Side-chain swaps in a minibinder against a DUF4783 protein

Target, a DUF4783 domain-containing protein from Mucilaginibacter: MKLLCFLFVFSLLAAQPKPADPVEKTLILLKQSSWAELCKAFAPNIDLAIMEDGNTYTKEQATAKTNAFFAKNEPFTVKLIHRVDSNPDYKFAVFVLTGKTGSYRTSCSVRNNNGLLQINELHIEMEKIK

Starting minibinder, 77 residues: QDNPFTNPKPRAVVYHLVRKYYRARRRGLLDTPREREAALRRYAENMRLAFGDAFTDEDARALGPYVEREAERLLRQ

This is the structural model for those sequences.
């Protein structure tokens, strides 16, 4: 019955809340390596920065760049280290993504756009702090 | 290590703004004083949106100089 304990752990990890909280949704998607679903939340134009390369991109361009970064560097252990969420129209979160290629500080901003909360900034940088 | 803000919650957002400003400057954006002022004004508005009254008028006056100083330090590295 040792396999039953393993299946129970998987069942708990697979159970996702469906919150209205975009920070928690982003955290879950990052932990699940659900990059395509994460990118569906992008605003039509998004400030995307990956390492030293950043710009305002269309959602389509940012999706391609984000998927390429994650495909090259996954899997990650993901930790939420800061959140600002007291305003229903603006959320900000910082995650640390730790994998075999390094640790990455990932900042995410979410703003209300005509009643829809969308990711308008995603910034991924190498964690340099000793 | 100098934190000019009275509320520790802004530090993570301020660090994000410093990095954003630095990248823009490094890419040759924000080349005029007017462009720099407009960017820093938008940052203060975003801080007010995020924190409301916890981001005081004193914090707003300190934000621009702080972001500029920290980004200039990064540009010299």
């Amino acid at each position: 019955m040792k396999l039953l304990c393993f299946l129970f752990v998987f069942s708990l990890l697979a159970a996702q809340p469906k919150p209205a909280d975009p920070v928690e949704k982003t955290l879950i998607l990052l932990k699940q390596s659900s990059w395509a679903e994460l990118c569906k939340a992008f605003a039509p134009n998004i400030d995307l920065a990956i390492m030293e390369d950043g710009n305002t991109y269309t959602k389509e361009q940012a999706t391609a760049k984000t998927n390429a970064f994650f495909a090259k560097n996954e899997p990650f252990t993901v930790k939420l280290i800061h959140r600002v969420d007291s305003n229903p129209d603006y959320k900000f979160a910082v995650f640390v993504l730790t994998g075999k290629t390094g640790s990455y500080r990932t900042s995410c901003s979410v703003r209300n756009n005509n009643g829809l909360l969308q990711i308008n900034e995603l910034h991924i940088e190498m964690e340099k702090i000793k | 290590q100098d934190n000019p803000f009275t509320n520790p919650k802004p530090r993570a957002v301020v660090y994000h703004l410093v990095r954003k400003y630095y990248r823009a400057r490094r890419r040759g954006l924000l080349d005029t004083p007017r462009e720099r002022e407009a960017a820093l004004r938008r940052y203060a508005e975003n801080m007010r949106l995020a924190f409301g009254d916890a981001f005081t008028d004193e914090d707003a006056r300190a934000l621009g100089p702080y972001v500029e100083r920290e980004a200039e330090r990064l540009l010299r590295q």

The site lies mostly on the target's strands. Binder helix 1 runs past target H82, F92 and H123 and the acidic D47, E52, E121 and E125, while helix 2 meets target V84, Y90 and the loop between them. All structures and binding effects here are computed, not measured. Each mutant is built on and compared with the baseline, the best design so far.

What does D31R+A50Y do to the starting design?

Result: The modelled interface improves, and this mutant becomes the baseline. On helix 2, Y50 trades alanine's backbone hydrogen bond to target S86 for added packing on K91 and F92 and hydrogen bonds to S109 and E121. Binder loop position 31 makes no steady contact before or after, so better filling at 50 is the likelier cause.

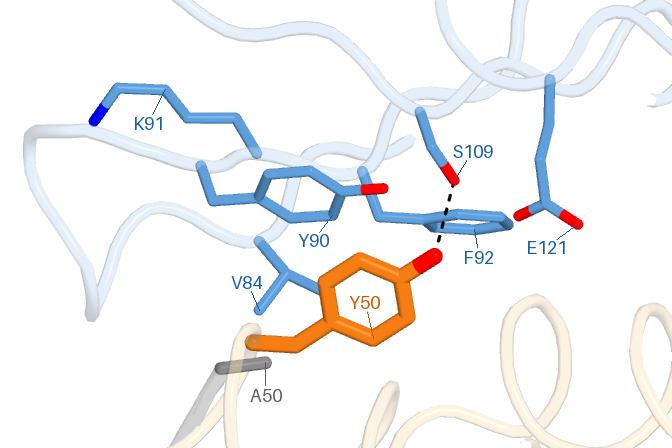
A50Y (old side chain gray, new orange) with target V84, Y90, K91, F92, S109 and E121 (blue). Dashes in these pictures mark polar contacts in a single prediction; the description keeps to bonds found in a majority of the models.

How does K20Q+L49Q fare?

Result: It is predicted to be severely damaging, and no reliable pose emerges. Binder K20 forms salt bridges with target D47 and E121, which neutral glutamine cannot do, and binder L49 rests against target Y90. Either swap could be responsible.

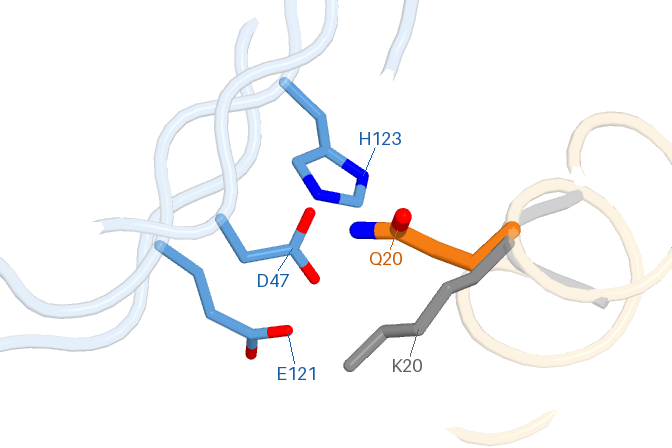
K20Q, overlaid on the baseline pose, with target D47, E121 and H123.

What follows from A12R+R27H?

Result: A much weaker binder is expected, with no dependable placement. Arginine may crowd the spot where binder A12 meets target H82, while histidine may forfeit R27's salt bridge to target D53 and hydrogen bond to the G54 backbone.

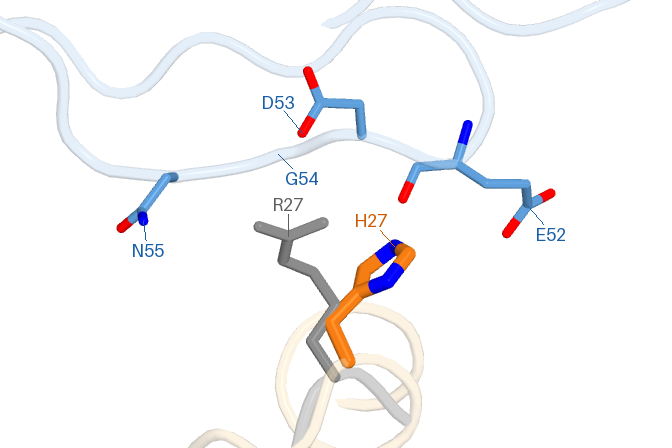
R27H, overlaid on the baseline pose, with target E52, D53, G54 and N55.

Does A12F+L49T help or hurt?

Result: The modelled interface deteriorates. Binder F12 reaches target V94 as well as H82, and T49 keeps leucine's contacts with target N87 and Y90. These contacts do not explain the decline.

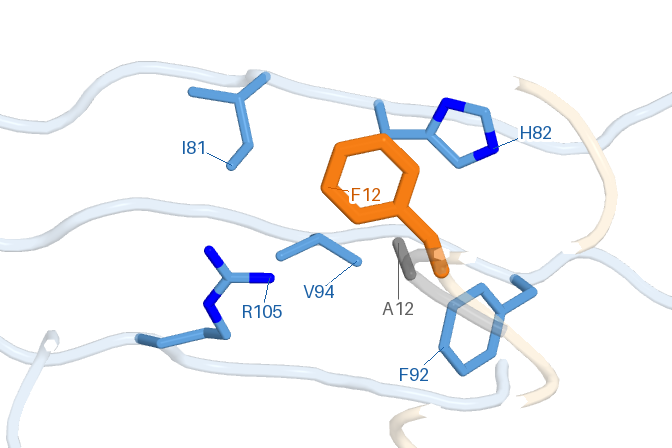
A12F with target I81, H82, F92, V94 and R105.

What is the effect of R26D+L49P?

Result: The pair is predicted to be highly damaging. Binder position 26 loses its salt bridge to target E52 and now shares that residue's charge. P49 retains the contacts with target N87 and Y90, but proline may strain helix 2.

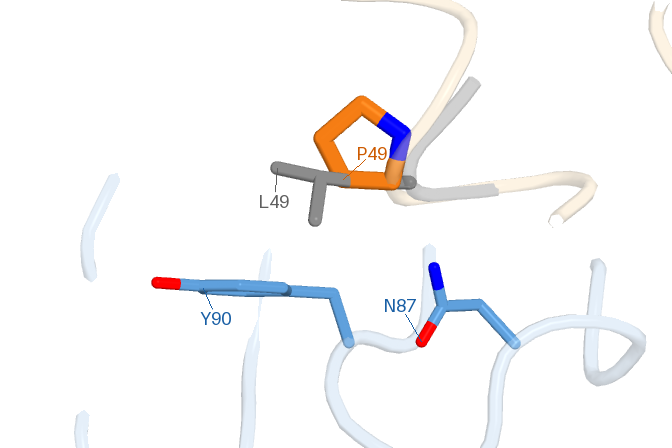
L49P with target N87 and Y90.

How does L49Q+Y50L compare with the baseline?

Result: The modelled interface improves greatly, and both swaps carry forward. Binder L50 gives up tyrosine's hydrogen bonds but keeps its packing, adds target V84 and bonds to S86 through its backbone. Binder Q49 preserves the old contacts, so leucine's fit in this largely hydrophobic patch probably matters more. Elsewhere, binder H16 gains hydrogen bonds to target S107 and H123, and R27 to target N55.

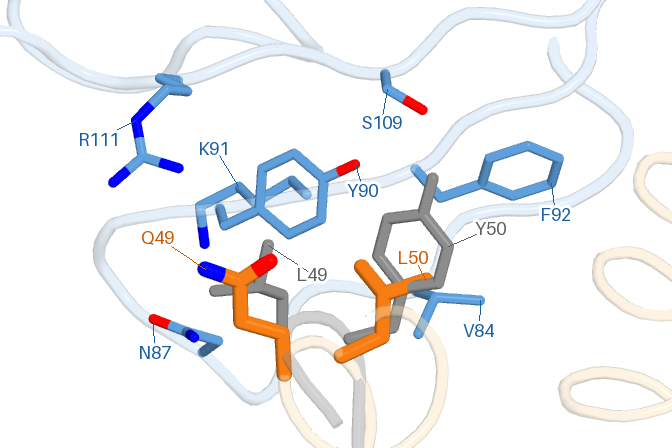
L49Q+Y50L with target V84, N87, Y90, K91 and F92.

What happens with R19M+K20G?

Result: This mutant is expected to be a weaker binder. Helix 1 loses the salt bridges from R19 to target E125 and from K20 to target D47 and E121. Glycine may also loosen the helix, and a new hydrogen bond from binder Y15 to target E125 apparently cannot compensate.

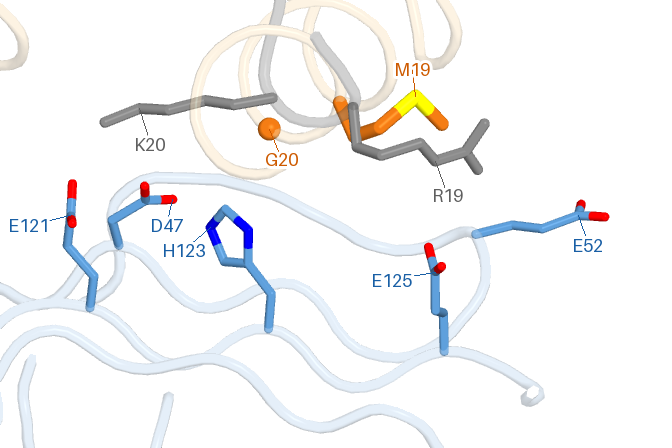
R19M+K20G with target D47, E121, H123 and E125.

Where does H16E+R27I leave the design?

Result: The modelled interface deteriorates sharply. Binder E16 gains a salt bridge to target R105, but drops histidine's hydrogen bonds to S107, E121 and H123 and lies near the like-charged E125. Binder I27 loses arginine's bonds to target G54 and N55, so both swaps may contribute.

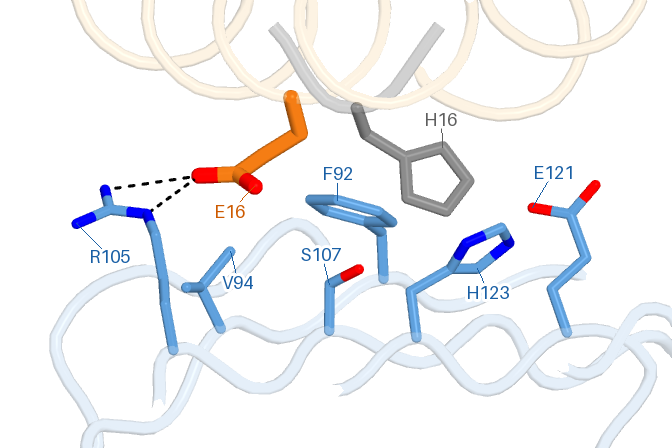
H16E with target F92, R105, S107, E121 and H123.

What comes of V13F+L50A?

Result: Binding is predicted to be far weaker. Binder F13 adds target Y90 to its F92 contact, but A50 holds only Y90, letting go of target V84, S86, K91 and F92. Binder H16 also loses hydrogen bonds. An underfilled patch at 50 is a plausible cause.

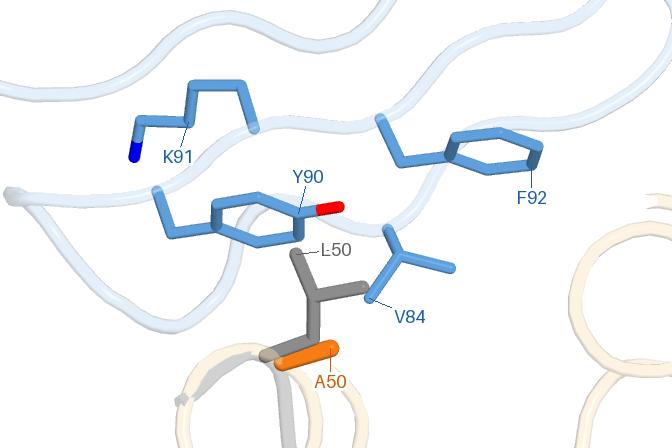
L50A with target V84, Y90, K91 and F92.

How does the interface respond to H16Y+K20Y?

Result: The swaps are predicted to be very damaging, leaving the pose uncertain. Two bulky tyrosines probably cannot reproduce the hydrogen bonds and salt bridges that binder H16 and K20 arrange around target E121.

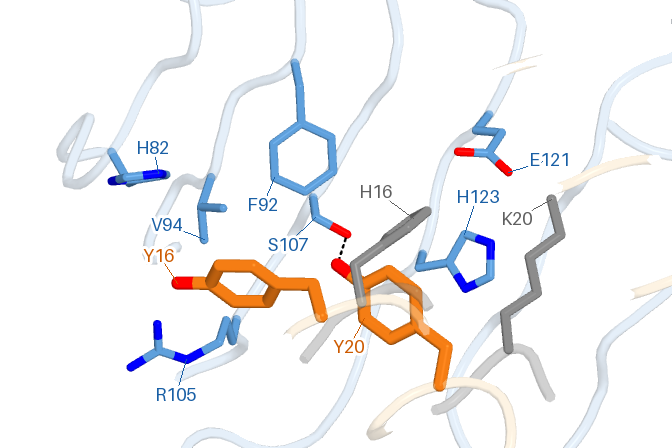
H16Y+K20Y with target F92, R105, S107, E121 and H123.

What does K9W+A12N bring?

Result: A weaker binder is expected. Binder W9 loses lysine's packing against target V84, whereas N12 adds contact with target V94 and a hydrogen bond to R105. The loss at 9 may outweigh these additions, or position 12 may prefer a small residue.

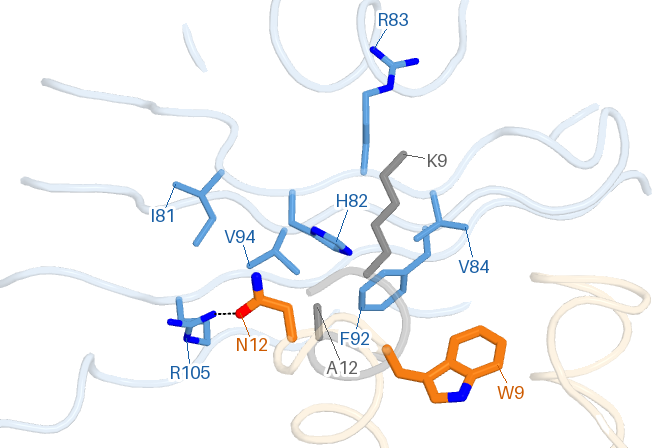
K9W+A12N with target H82, R83, V84, V94 and R105.

Is H16F+L50A a gain or a loss?

Result: The modelled interface deteriorates badly, and no trustworthy pose remains. Phenylalanine lacks the ring nitrogens that let binder H16 form hydrogen bonds, and alanine probably cannot span target V84 to F92 as leucine does.

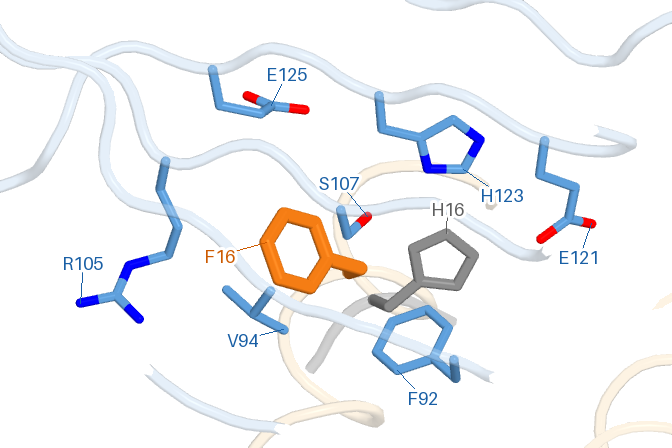
H16F with target F92, S107, E121 and H123.

What about Q49S+L50M?

Result: This is expected to be a much weaker binder. Binder S49 no longer lies against target Y90, and M50 loses target K91 and the backbone bond to S86. Hydrophobicity alone may not suffice at 50, though the swaps' effects cannot be separated.

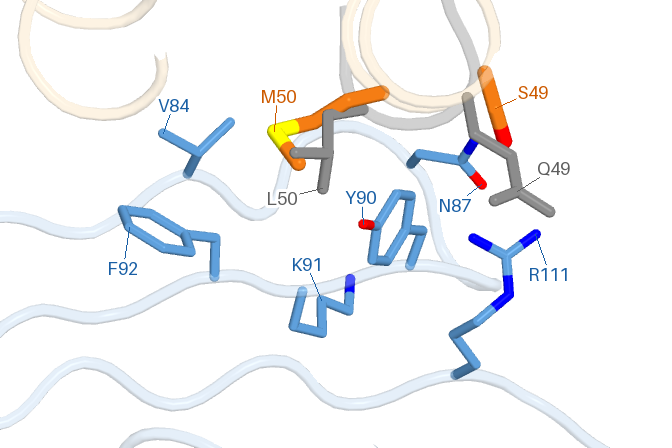
Q49S+L50M with target V84, N87, Y90, K91 and F92.

How does Y22H+L50Y turn out?

Result: It is predicted to be strongly damaging. Binder Y50 regains its hydrogen bond to target S109 but loses V84 and S86, and binder H16 loses target S107. Because binder Y22 only grazes target E52 in the baseline, position 50 is the likelier cause.

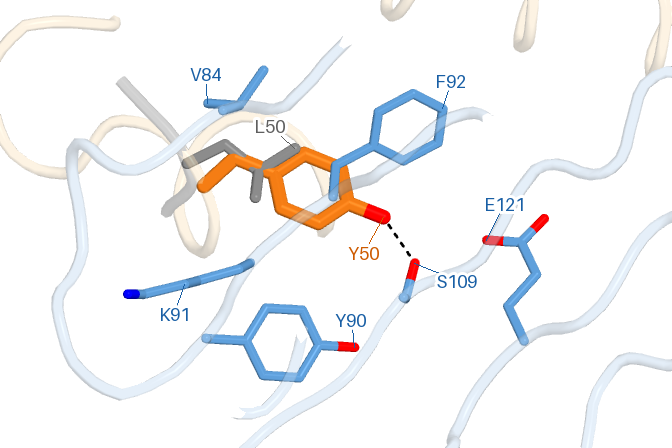
L50Y with target V84, Y90, K91, F92, S109 and E121.

And what does V13A+L50Y do?

Result: The modelled interface deteriorates steeply. Binder A13 still touches target F92, while Y50 loses target V84, S86 and K91. Binder H16 again sheds hydrogen bonding, suggesting that tyrosine at 50 alters how helix 1 sits.

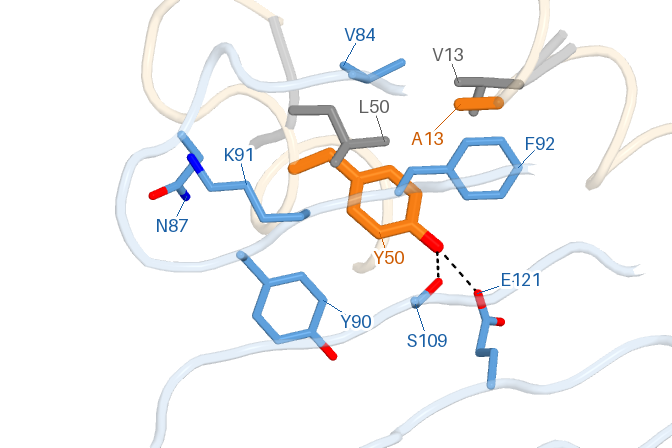
V13A+L50Y with target V84, Y90, K91, F92 and S109.

What is the outcome of Y15H+R19M?

Result: The pair is predicted to be advantageous and joins the baseline. Binder H15 exchanges tyrosine's packing on target R105 for a hydrogen bond to E125, perhaps standing in for the salt bridge lost with binder R19. Binder Y22 and R23 gain bonds to target E52 and the M51 backbone, respectively, although K20 and R23 release target H123. This hints that K20G drives the decline in R19M+K20G.

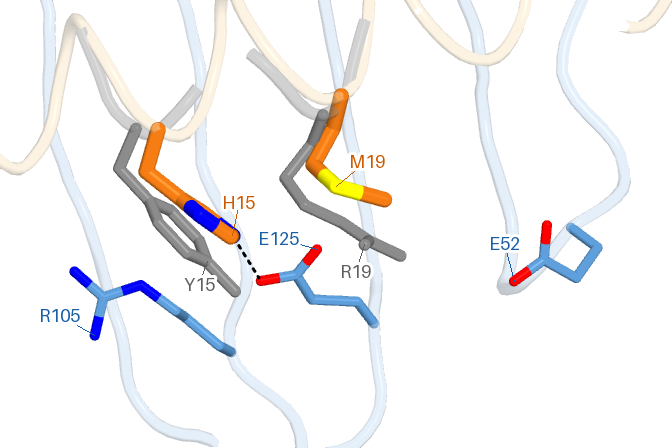
Y15H+R19M with target E52, R105 and E125.

Does Q49F+F51L raise or lower predicted binding?

Result: The mutant is expected to be a weaker binder. Binder F49 keeps target N87 and Y90 but loses the hydrogen bond that Q49 makes to target R111 in this baseline. Binder L51 still meets target V84. The missing bond or the smaller side chain at 51 could account for the drop.

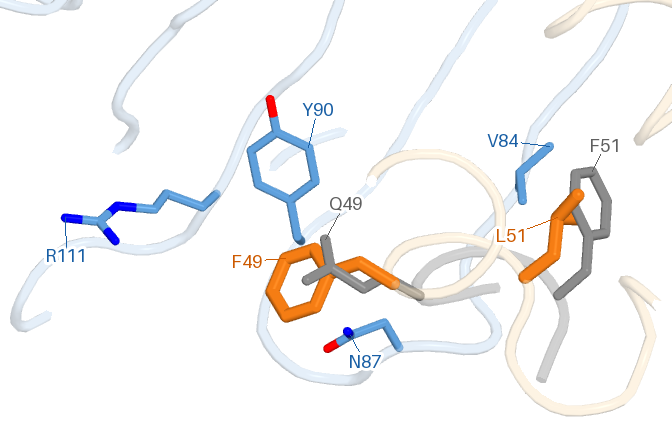
Q49F+F51L with target V84, N87, Y90 and R111.

How does N46E+L50I perform?

Result: It is predicted to be heavily damaging. Binder E46 loses asparagine's contacts with target Y90 and R111, and I50 keeps only target S86 and Y90. Isoleucine branches closer to the backbone than leucine, which may spoil its fit.

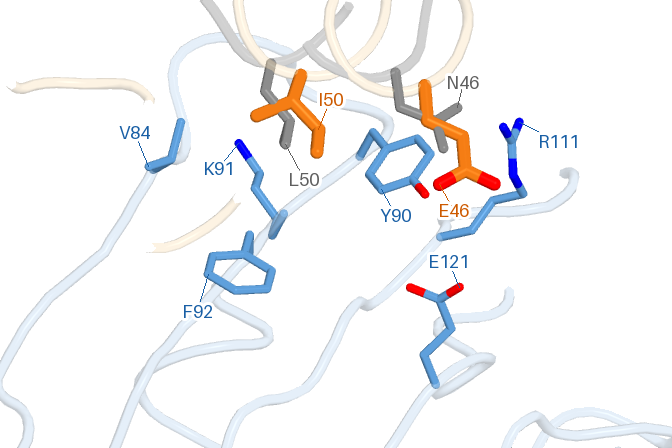
N46E+L50I with target V84, Y90, K91, F92 and R111.

What changes with A12L+H16N?

Result: The modelled interface deteriorates greatly. Binder N16 still bonds to target S107 and H123 but loses E121 and F92, while binder L12 adds packing on target F92 and V94. Binder K9 also leaves target R83 and V84. Both the missing ring and the extra bulk at 12 may contribute.

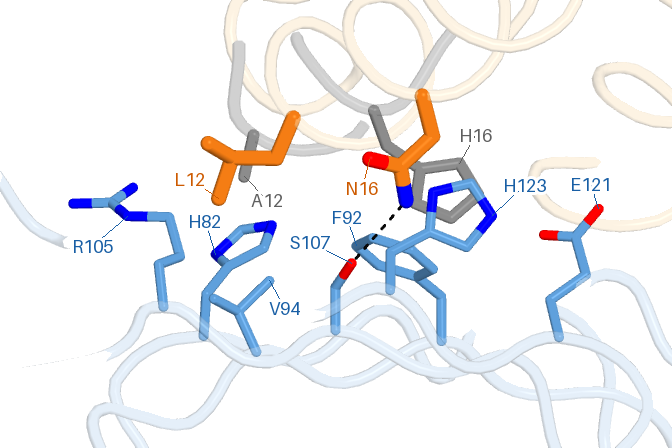
A12L+H16N with target H82, F92, V94, S107, E121 and H123.

The best design overall carries Y15H+R19M+D31R+L49Q+A50L relative to the start and is expected to be a much stronger binder: QDNPFTNPKPRAVVHHLVMKYYRARRRGLLRTPREREAALRRYAENMRQLFGDAFTDEDARALGPYVEREAERLLRQ

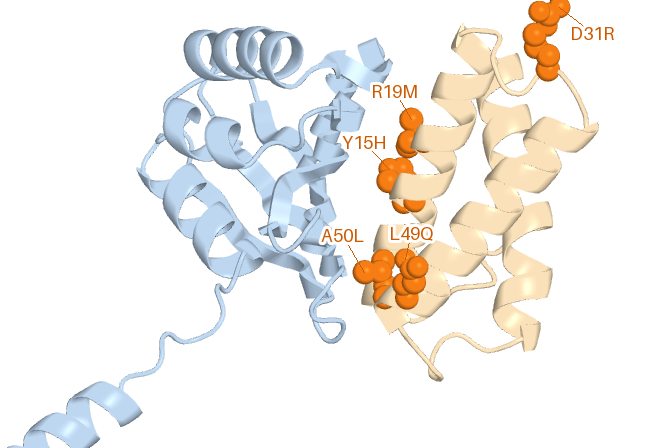
The final complex, with the target pale blue, the binder pale orange and side chains that differ from the start as orange spheres.

Because the swaps come in pairs, preferences at single positions are inferences. On helix 2, the predictions favor leucine at 50, covering target V84, Y90, K91 and F92. Around it, they favor the amides N46 and Q49 against target Y90 and R111, and F51 against target V84.

On helix 1, they favor histidine at 16, which both packs against target F92 and bonds to S107, E121 and H123, and lysine at 20 for target D47 and E121. Binder K9, a small A12, H15 facing target E125, and R26 and R27 facing target E52 and N55 support this core.

The predictions argue against replacing binder H16 or L50, even with similar residues, removing positive charge at 20, 26 or 27, enlarging position 12, or putting proline or glycine into the contacting helices.